# Designing a minibinder for a DUF5640 domain-containing protein

The target is a DUF5640 domain-containing protein from unclassified Candidatus Aminicenantes.

Target sequence: MTTKRSRLWTLLLAGLSVMTLAALSPAQTKTPAQKYEALLGTWEAQAEGMSYTFIFEFFLEDGLLKGKYTGSSGTSKMENLTFENSTVKFTVTVNTMTLDYTAVIDGDDLSGQVTLQYGQADITGKKRKQ

Starting binder: EDLDLEEMSPEERREFLRLLSQLLKNPGGDAAELRFAFEQLRRRVRRRLRRRRRRKSKRRRRR

Here is the predicted structure of the unmutated complex.
């Protein structure tokens, strides 16, 4: 059994195709800002068993959803980032180790897991006020 | 095989979370020593699980 890290990219493309093929009026098409409104911004998060807080930032760059993870002494770019059905998924890679994040967004609350080949931990977070 | 499907002992889970904490604090840093430590933990878990399976087989008295 092998892990398939590229599924997120494929699902994003398929989702866009389905929306286009629905042939509904153009007035039903959401802008990227509307589509990602619940996610966009800065989140303070913690993994289980840790008092340490880290930062997720989600933003638009040329209409595309982007994100970065900030730890206490460094930042990392998010890869394979998707947001569908109130669920955000992304990958952070550090020195060949893949960290797969999956979390549900509910208002200002974030809840999910980070998964490595060595194990999994729960994560929780709160959206920073603006 | 995927070791993340197998149960860790409480000690092993504490070590996993400790290593994960170090990784999450410095995601852009050099994690080569952390990778080595994660691999040592995986080997430790696998060895313990192999011993547990052997003791379980021995208790059943296979005939």

All structures and binding effects described here are predicted by computer, and none has been measured in a laboratory.

## The end of helix 1 and the face around target Y118

The first variant is L24F/K25F/P27V. Binder L24 rests on target F54 and Y69, K25 lies against target Y52 while its backbone hydrogen-bonds to S72 and S73, and P27 meets target Y69, G71 and G74. Computed binding drops sharply, and the variant cannot be placed reliably on the target. Two new aromatic rings may crowd this corner, or the loop may need its proline.

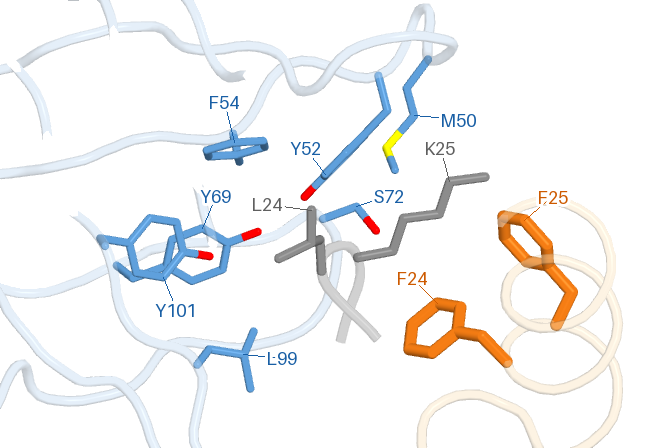
Swaps K25F and L24F overlaid on the earlier pose near target Y52, F54 and Y69, with old side chains gray, new ones orange and target residues blue. Dashes in these pictures mark polar contacts in a single prediction; the description keeps to bonds found in a majority of the models.

F16L/A31E/F38W is also made from the starting binder. F16 covers target Y118, G119 and Q120, A31 touches target N95 and bonds to it through its backbone, and F38 sits on target M97, L116 and Y118. This variant underperforms badly in silico, with no dependable binding mode. Shrinking one ring beside Y118 while enlarging the other could spoil their joint fit.

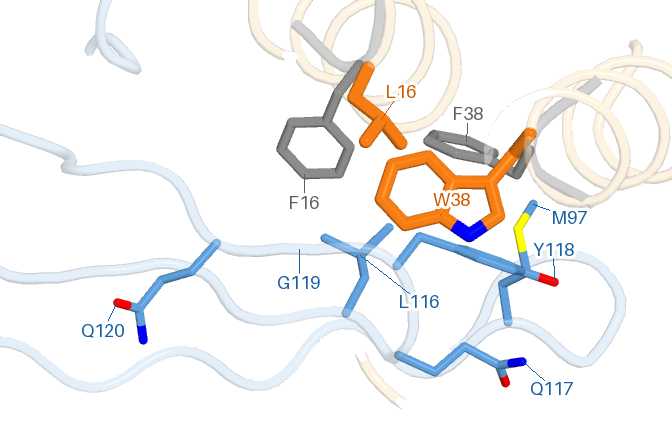
Swaps F16L and F38W overlaid on the earlier pose, with target M97, L116 and Y118.

## The acidic patch and the target's serine loop

In L5R/K25A/A32T, binder L5 has no lasting contact to give up, K25 holds target Y52, S72 and S73, and A32 only grazes target N95. Computed binding goes up, and this variant becomes the parent, the design on which further swaps are made. R5 forms salt bridges with target E48 and D122, a plausible source of the gain. A25 keeps the backbone bonds to the serines and adds one to Y52, suggesting that the long lysine is unnecessary. T32 remains marginal, while binder D2 now reaches target Q117.

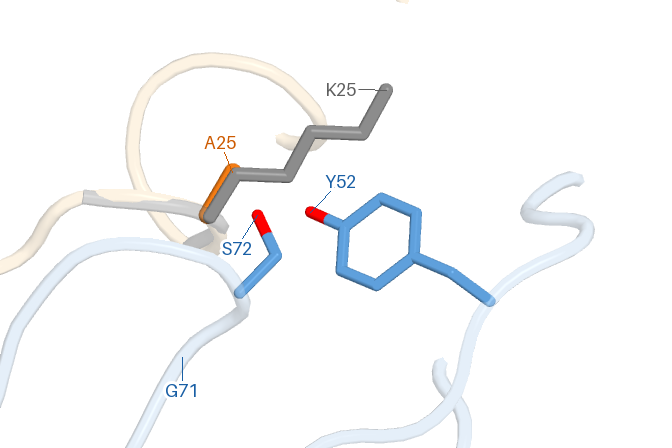
Swap K25A beside target Y52, G71 and S72.

R13L/T32A/E39L alters two charged contacts and reverts the peripheral T32. Binder R13 pairs with target E48 and bonds to the Q120 backbone, and E39 hydrogen-bonds to target Y118. The result is a steep fall in computed binding, and the pose becomes uncertain. Leucine can make none of those polar bonds, so the swaps at 13 and 39 are likelier causes than the reversion.

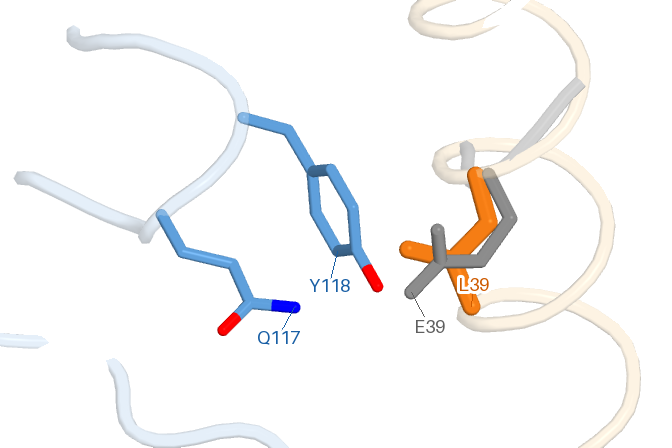
Swap E39L overlaid on the parent's pose, next to target Q117 and Y118.

## The hydrophobic patch around target M97

L23R/E39R replaces the binder leucine that nestles among target V94, M97 and L99, along with the glutamate bonded to Y118. Computed binding is essentially unchanged, and the parent stays. R23 loses V94 but still lies along M97 and L99 and bonds to the M97 backbone. Its aliphatic stem probably stands in for leucine. R39 touches Y118 without the hydrogen bond, so that bond appears dispensable here.

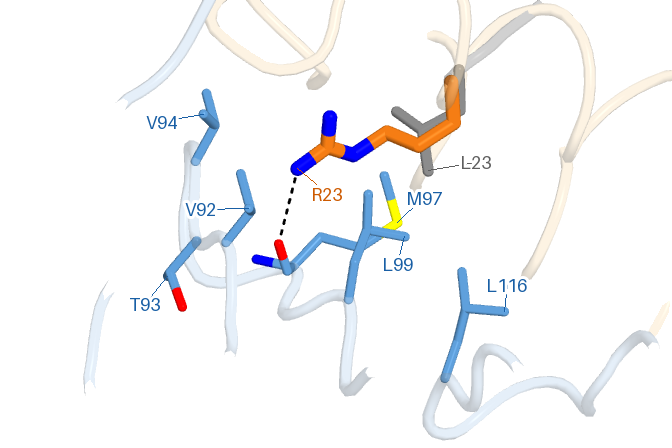
Swap L23R among target V94, M97 and L99.

Next is D2A/R5P/F38L. Binder D2 bonds to the backbone of target Q117, R5 bridges to target E48 and D122, and F38 contacts target M97 and Y118. The variant underperforms the parent in silico. A2 still touches Q117 without the bond, P5 meets only Q120, and L38 keeps only Y118, whose bond to binder E39 also disappears. Losing the salt bridges is a reasonable explanation, though no swap is tested alone.

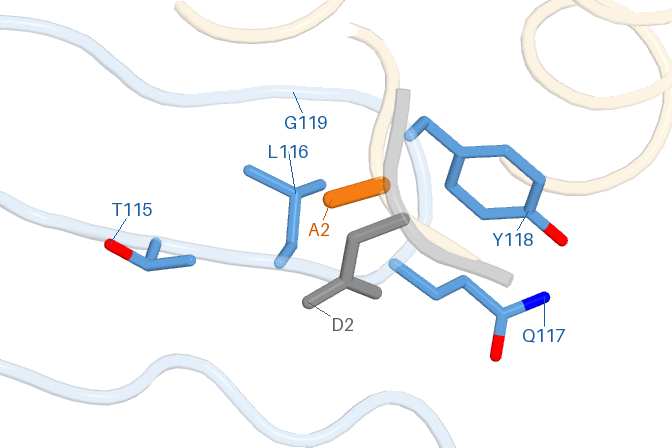
Swap D2A near target L116, Q117 and Y118.

## The rim at target M50 and Y52

L3F/S21T/R42H changes binder L3, which skims target Q117 to G119; S21, which touches target M50 and bonds to Y52 through its backbone; and R42, which leans on target Y118. Computed binding goes down. F3 finds no stable partner, T21 touches M50 and Y52 without the backbone bond, and H42 stays on Y118. Binder A25 also loses a bond to target S73, so the branched threonine may be nudging the end of the helix out of place.

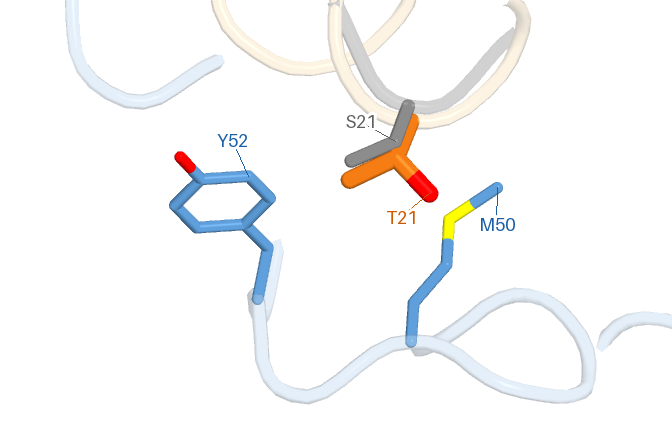
Swap S21T against target M50 and Y52.

L3V/R13N/A25H revisits the loosely held L3, the R13 link to target E48 and Q120, and the A25 backbone bonds to target Y52, S72 and S73. In silico, it underperforms the parent. V3 stays marginal, and N13, shorter and uncharged, scarcely reaches its partners. H25 presses on M50 and Y52 but keeps a backbone bond only to S72, while binder P27 slips off target Y69, G74 and T75. Both the missing salt bridge and a ring at 25 could contribute.

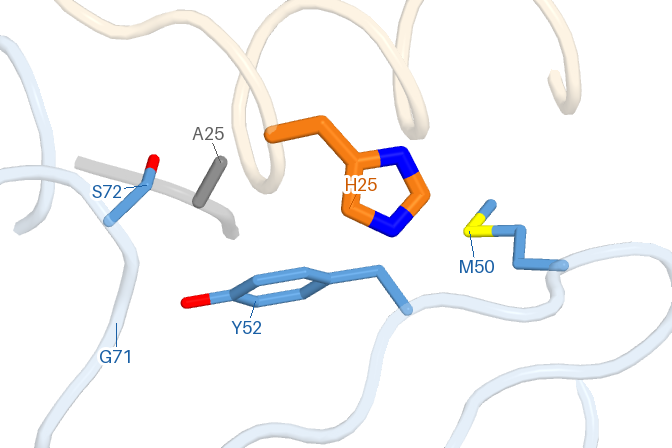
Swap A25H with target M50, Y52 and S72.

## The stretch from target L116 to Q120

F16L/R35M replaces the binder ring that spans target L116, Y118, G119 and Q120, and the arginine that bonds to target T96 and rests on M97. Computed binding declines. L16 reaches only Y118 and G119, M35 keeps M97 but loses T96, and the salt bridges of binder R5 vanish. A broad ring probably covers the exposed backbone around G119 better than leucine does, and may help position the binder's N-terminal loop.

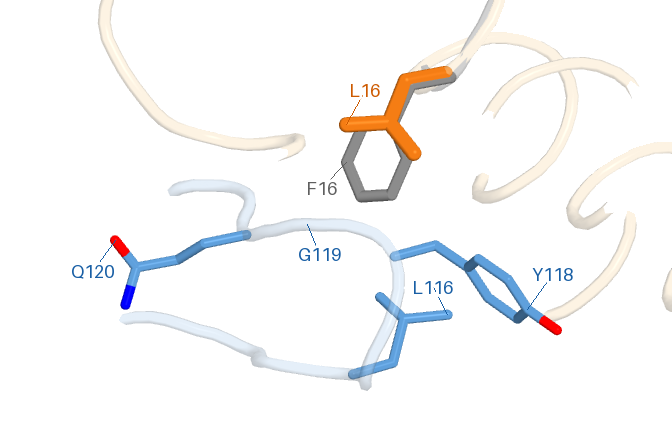
Swap F16L over target L116, Y118, G119 and Q120.

In D2N/F38E, the residues replaced are the binder's contact with target Q117 and its ring on target M97 and Y118. The variant underperforms by a wide margin in silico. N2 makes only glancing contacts, E38 retains Y118 but not M97, and binder F16 loses Y118. A carboxylate is likely to be costly on this greasy surface, where it gives up water without finding an opposite charge.

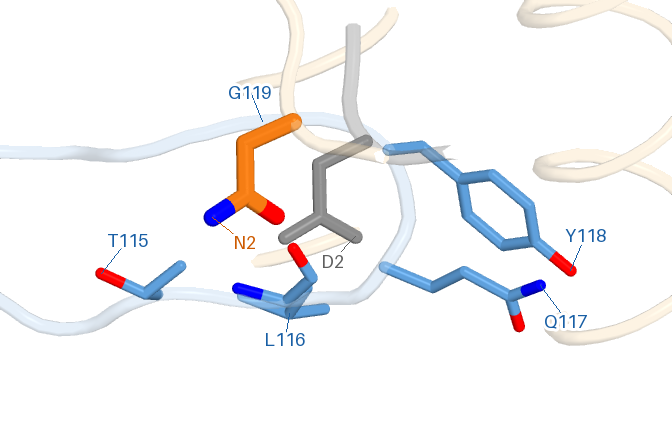
Swap D2N beside target L116, Q117 and Y118.

## The middle of helix 1

D2E/L17P/T32H involves binder D2 at target Q117, L17 against target E48, and T32 on the fringe of target N95. Computed binding plunges, and no trustworthy complex emerges. Proline is the leading suspect: it lacks the amide hydrogen a helix needs, and here it falls in the helix that carries much of the interface.

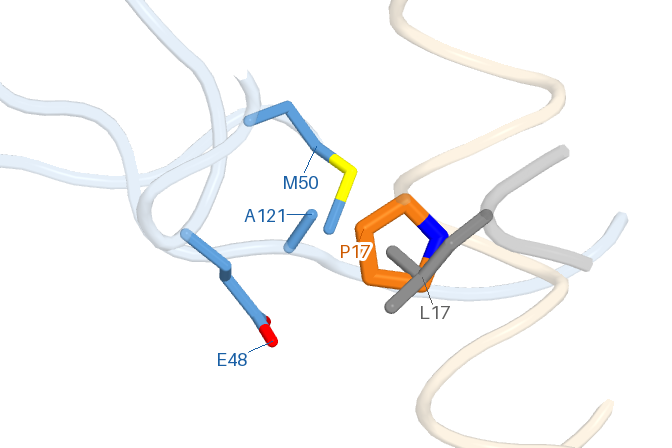
Swap L17P overlaid on the parent's pose, near target E48, M50 and A121.

R5V/L20F/N26Q changes the arginine paired with target E48 and D122, the leucine seated on target M50 and L116, and an asparagine that brushes target S73, G74 and V94. Computed binding goes down. V5 moves to Y118 and G119, with no salt bridges, and Q26 stays peripheral. F20 adds L99, V114 and A121 to the leucine's contacts, but binder L24 and A25 lose backbone bonds to target Y69 and S72, respectively. The larger ring may shift the helix, although the lost charge could equally explain the decline.

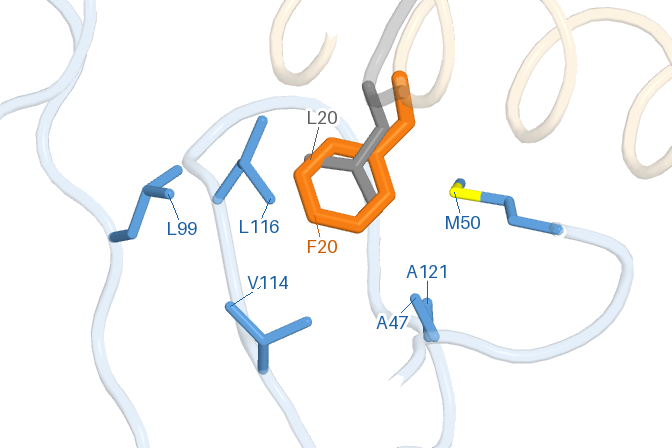
Swap L20F among target M50, L99, V114, L116 and A121.

## The surface around target G119

E1T/F16A pairs a swap at binder E1, which hardly reaches target Q117, with one at the ring covering target L116 and Y118 to Q120. This variant severely underperforms in silico and has no well-defined pose. Since E1 does so little, the probable cause is that alanine leaves the surface under the ring bare.

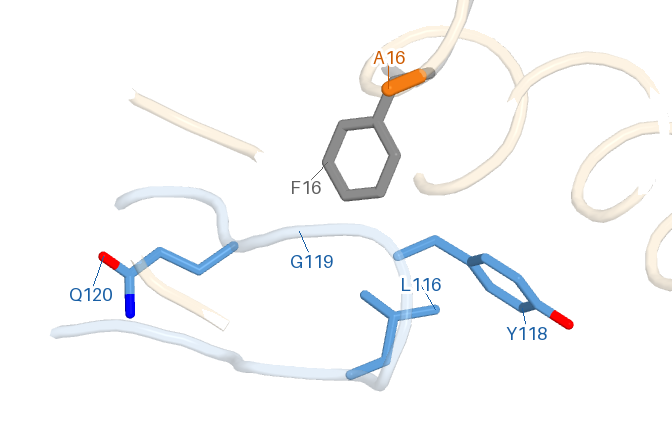
Swap F16A overlaid on the parent's pose, above target L116, Y118, G119 and Q120.

F16H/R35N puts a different ring on that surface and shortens the binder side chain serving target T96 and M97. Computed binding falls a long way, again without a reliable placement. Histidine is smaller and more polar than phenylalanine, and asparagine may not reach T96. Either could matter, but every variant that replaces F16 has lost ground.

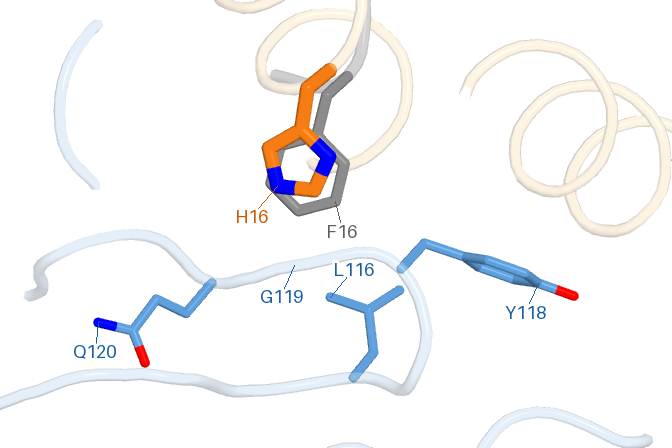
Swap F16H overlaid on the parent's pose, with target L116, Y118, G119 and Q120.

## From target N95 to the aromatic pocket

L23I/A31E changes the binder leucine on target V94, M97 and L99 and the alanine next to target N95. The variant underperforms in silico. I23 keeps the same partners and E31 gains a hydrogen bond to T96. Elsewhere, binder A25 loses its bonds to target S73 and the N-terminal loop shifts toward Y118. The contacts at the swapped positions do not explain the drop, though isoleucine's branching may subtly distort the helix end.

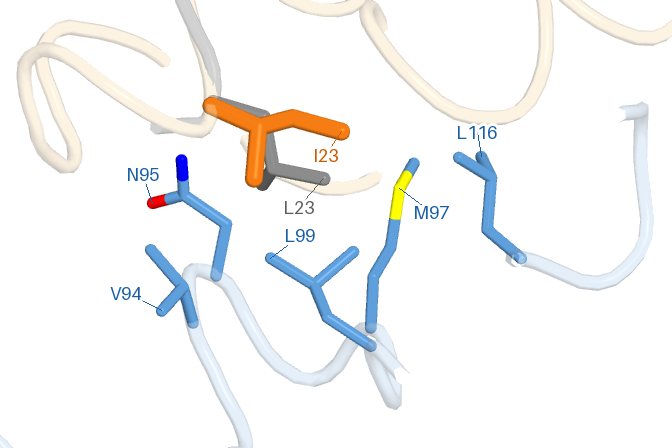
Swap L23I beside target V94, M97 and L99.

D2P/L24M replaces binder D2, bonded to the backbone of target Q117, and L24, which touches target M50 and F54 and bonds to Y69 through its backbone. It outperforms the parent in silico and takes its place. M24 keeps those contacts and extends to A47 and Y101, so a flexible, unbranched chain seems to fill this pocket more fully. P2 still touches Q117, whose backbone now bonds to binder R42, while A25 loses one bond to target S72. Either swap may contribute to the gain.

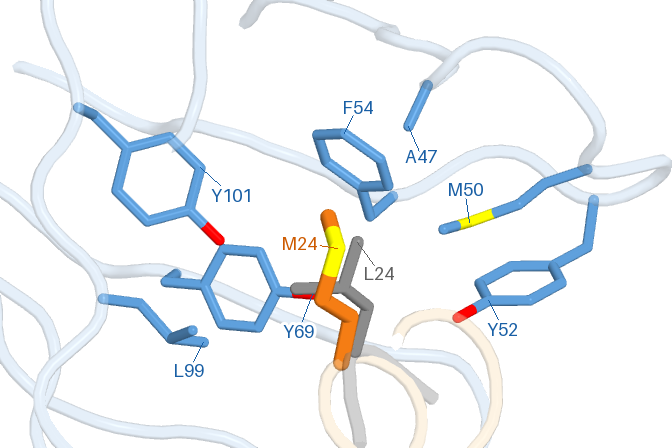
Swap L24M within target A47, M50, F54, Y69 and Y101.

## The face of helix 2

R35Q/F38L is made on this new parent, where binder R35 serves target T96 and M97, and F38 contacts target M97, L116 and Y118. Computed binding holds about level, so the swaps are not kept. Q35 preserves both of the arginine's contacts and adds Y118, perhaps compensating for L38, which touches Y118 alone. This also hints that F38L need not be the main cost in D2A/R5P/F38L.

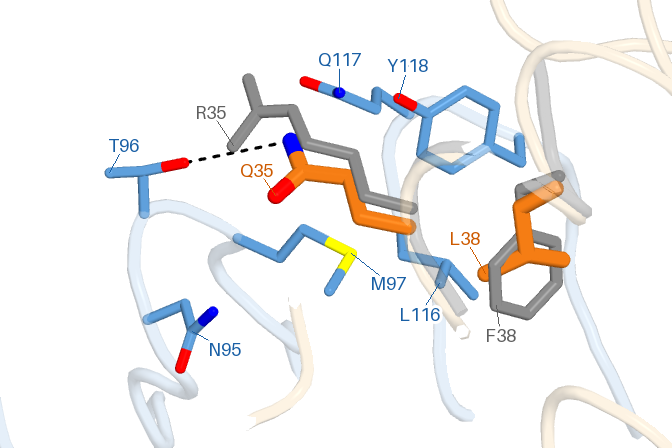
Swaps R35Q and F38L near target T96, M97, L116 and Y118.

## What the target wants from a binder

The best design carries D2P/L5R/L24M/K25A/A32T. It far outperforms the starting binder in silico, and its interface is predicted with confidence.

Final binder: EPLDREEMSPEERREFLRLLSQLMANPGGDATELRFAFEQLRRRVRRRLRRRRRRKSKRRRRR

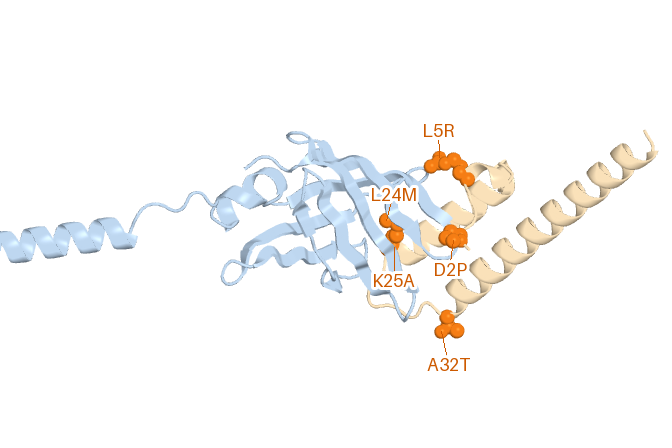
The final complex, with the target pale blue, the binder pale orange and side chains that differ from the start as orange spheres.

The predictions favor a hydrophobic face on an unbroken helix 1: phenylalanine at binder position 16 over target L116 and Y118 to Q120, leucine at 20 and 23 against target M50, V94, M97, L99 and L116, and methionine at 24 reaching toward target F54 and Y101. They also favor arginines at 5 and 13 facing the target's acidic patch at E48 and D122. At the helix end, small residues at 21 and 25, followed by P27, appear to preserve backbone bonds to target Y52, S72 and S73.

Helix 2 seems more forgiving. It suits a long polar residue at 35 to bond with target T96, and phenylalanine or leucine at 38 against Y118. Arginine is tolerated at 39, as it is at 23 in helix 1.

The predictions disfavor smaller or polar residues at 16, loss of either arginine at the acidic patch, proline within helix 1, rings at 25, and glutamate or tryptophan at 38. Because every variant combines swaps, these preferences are inferences, best supported at positions where several variants agree.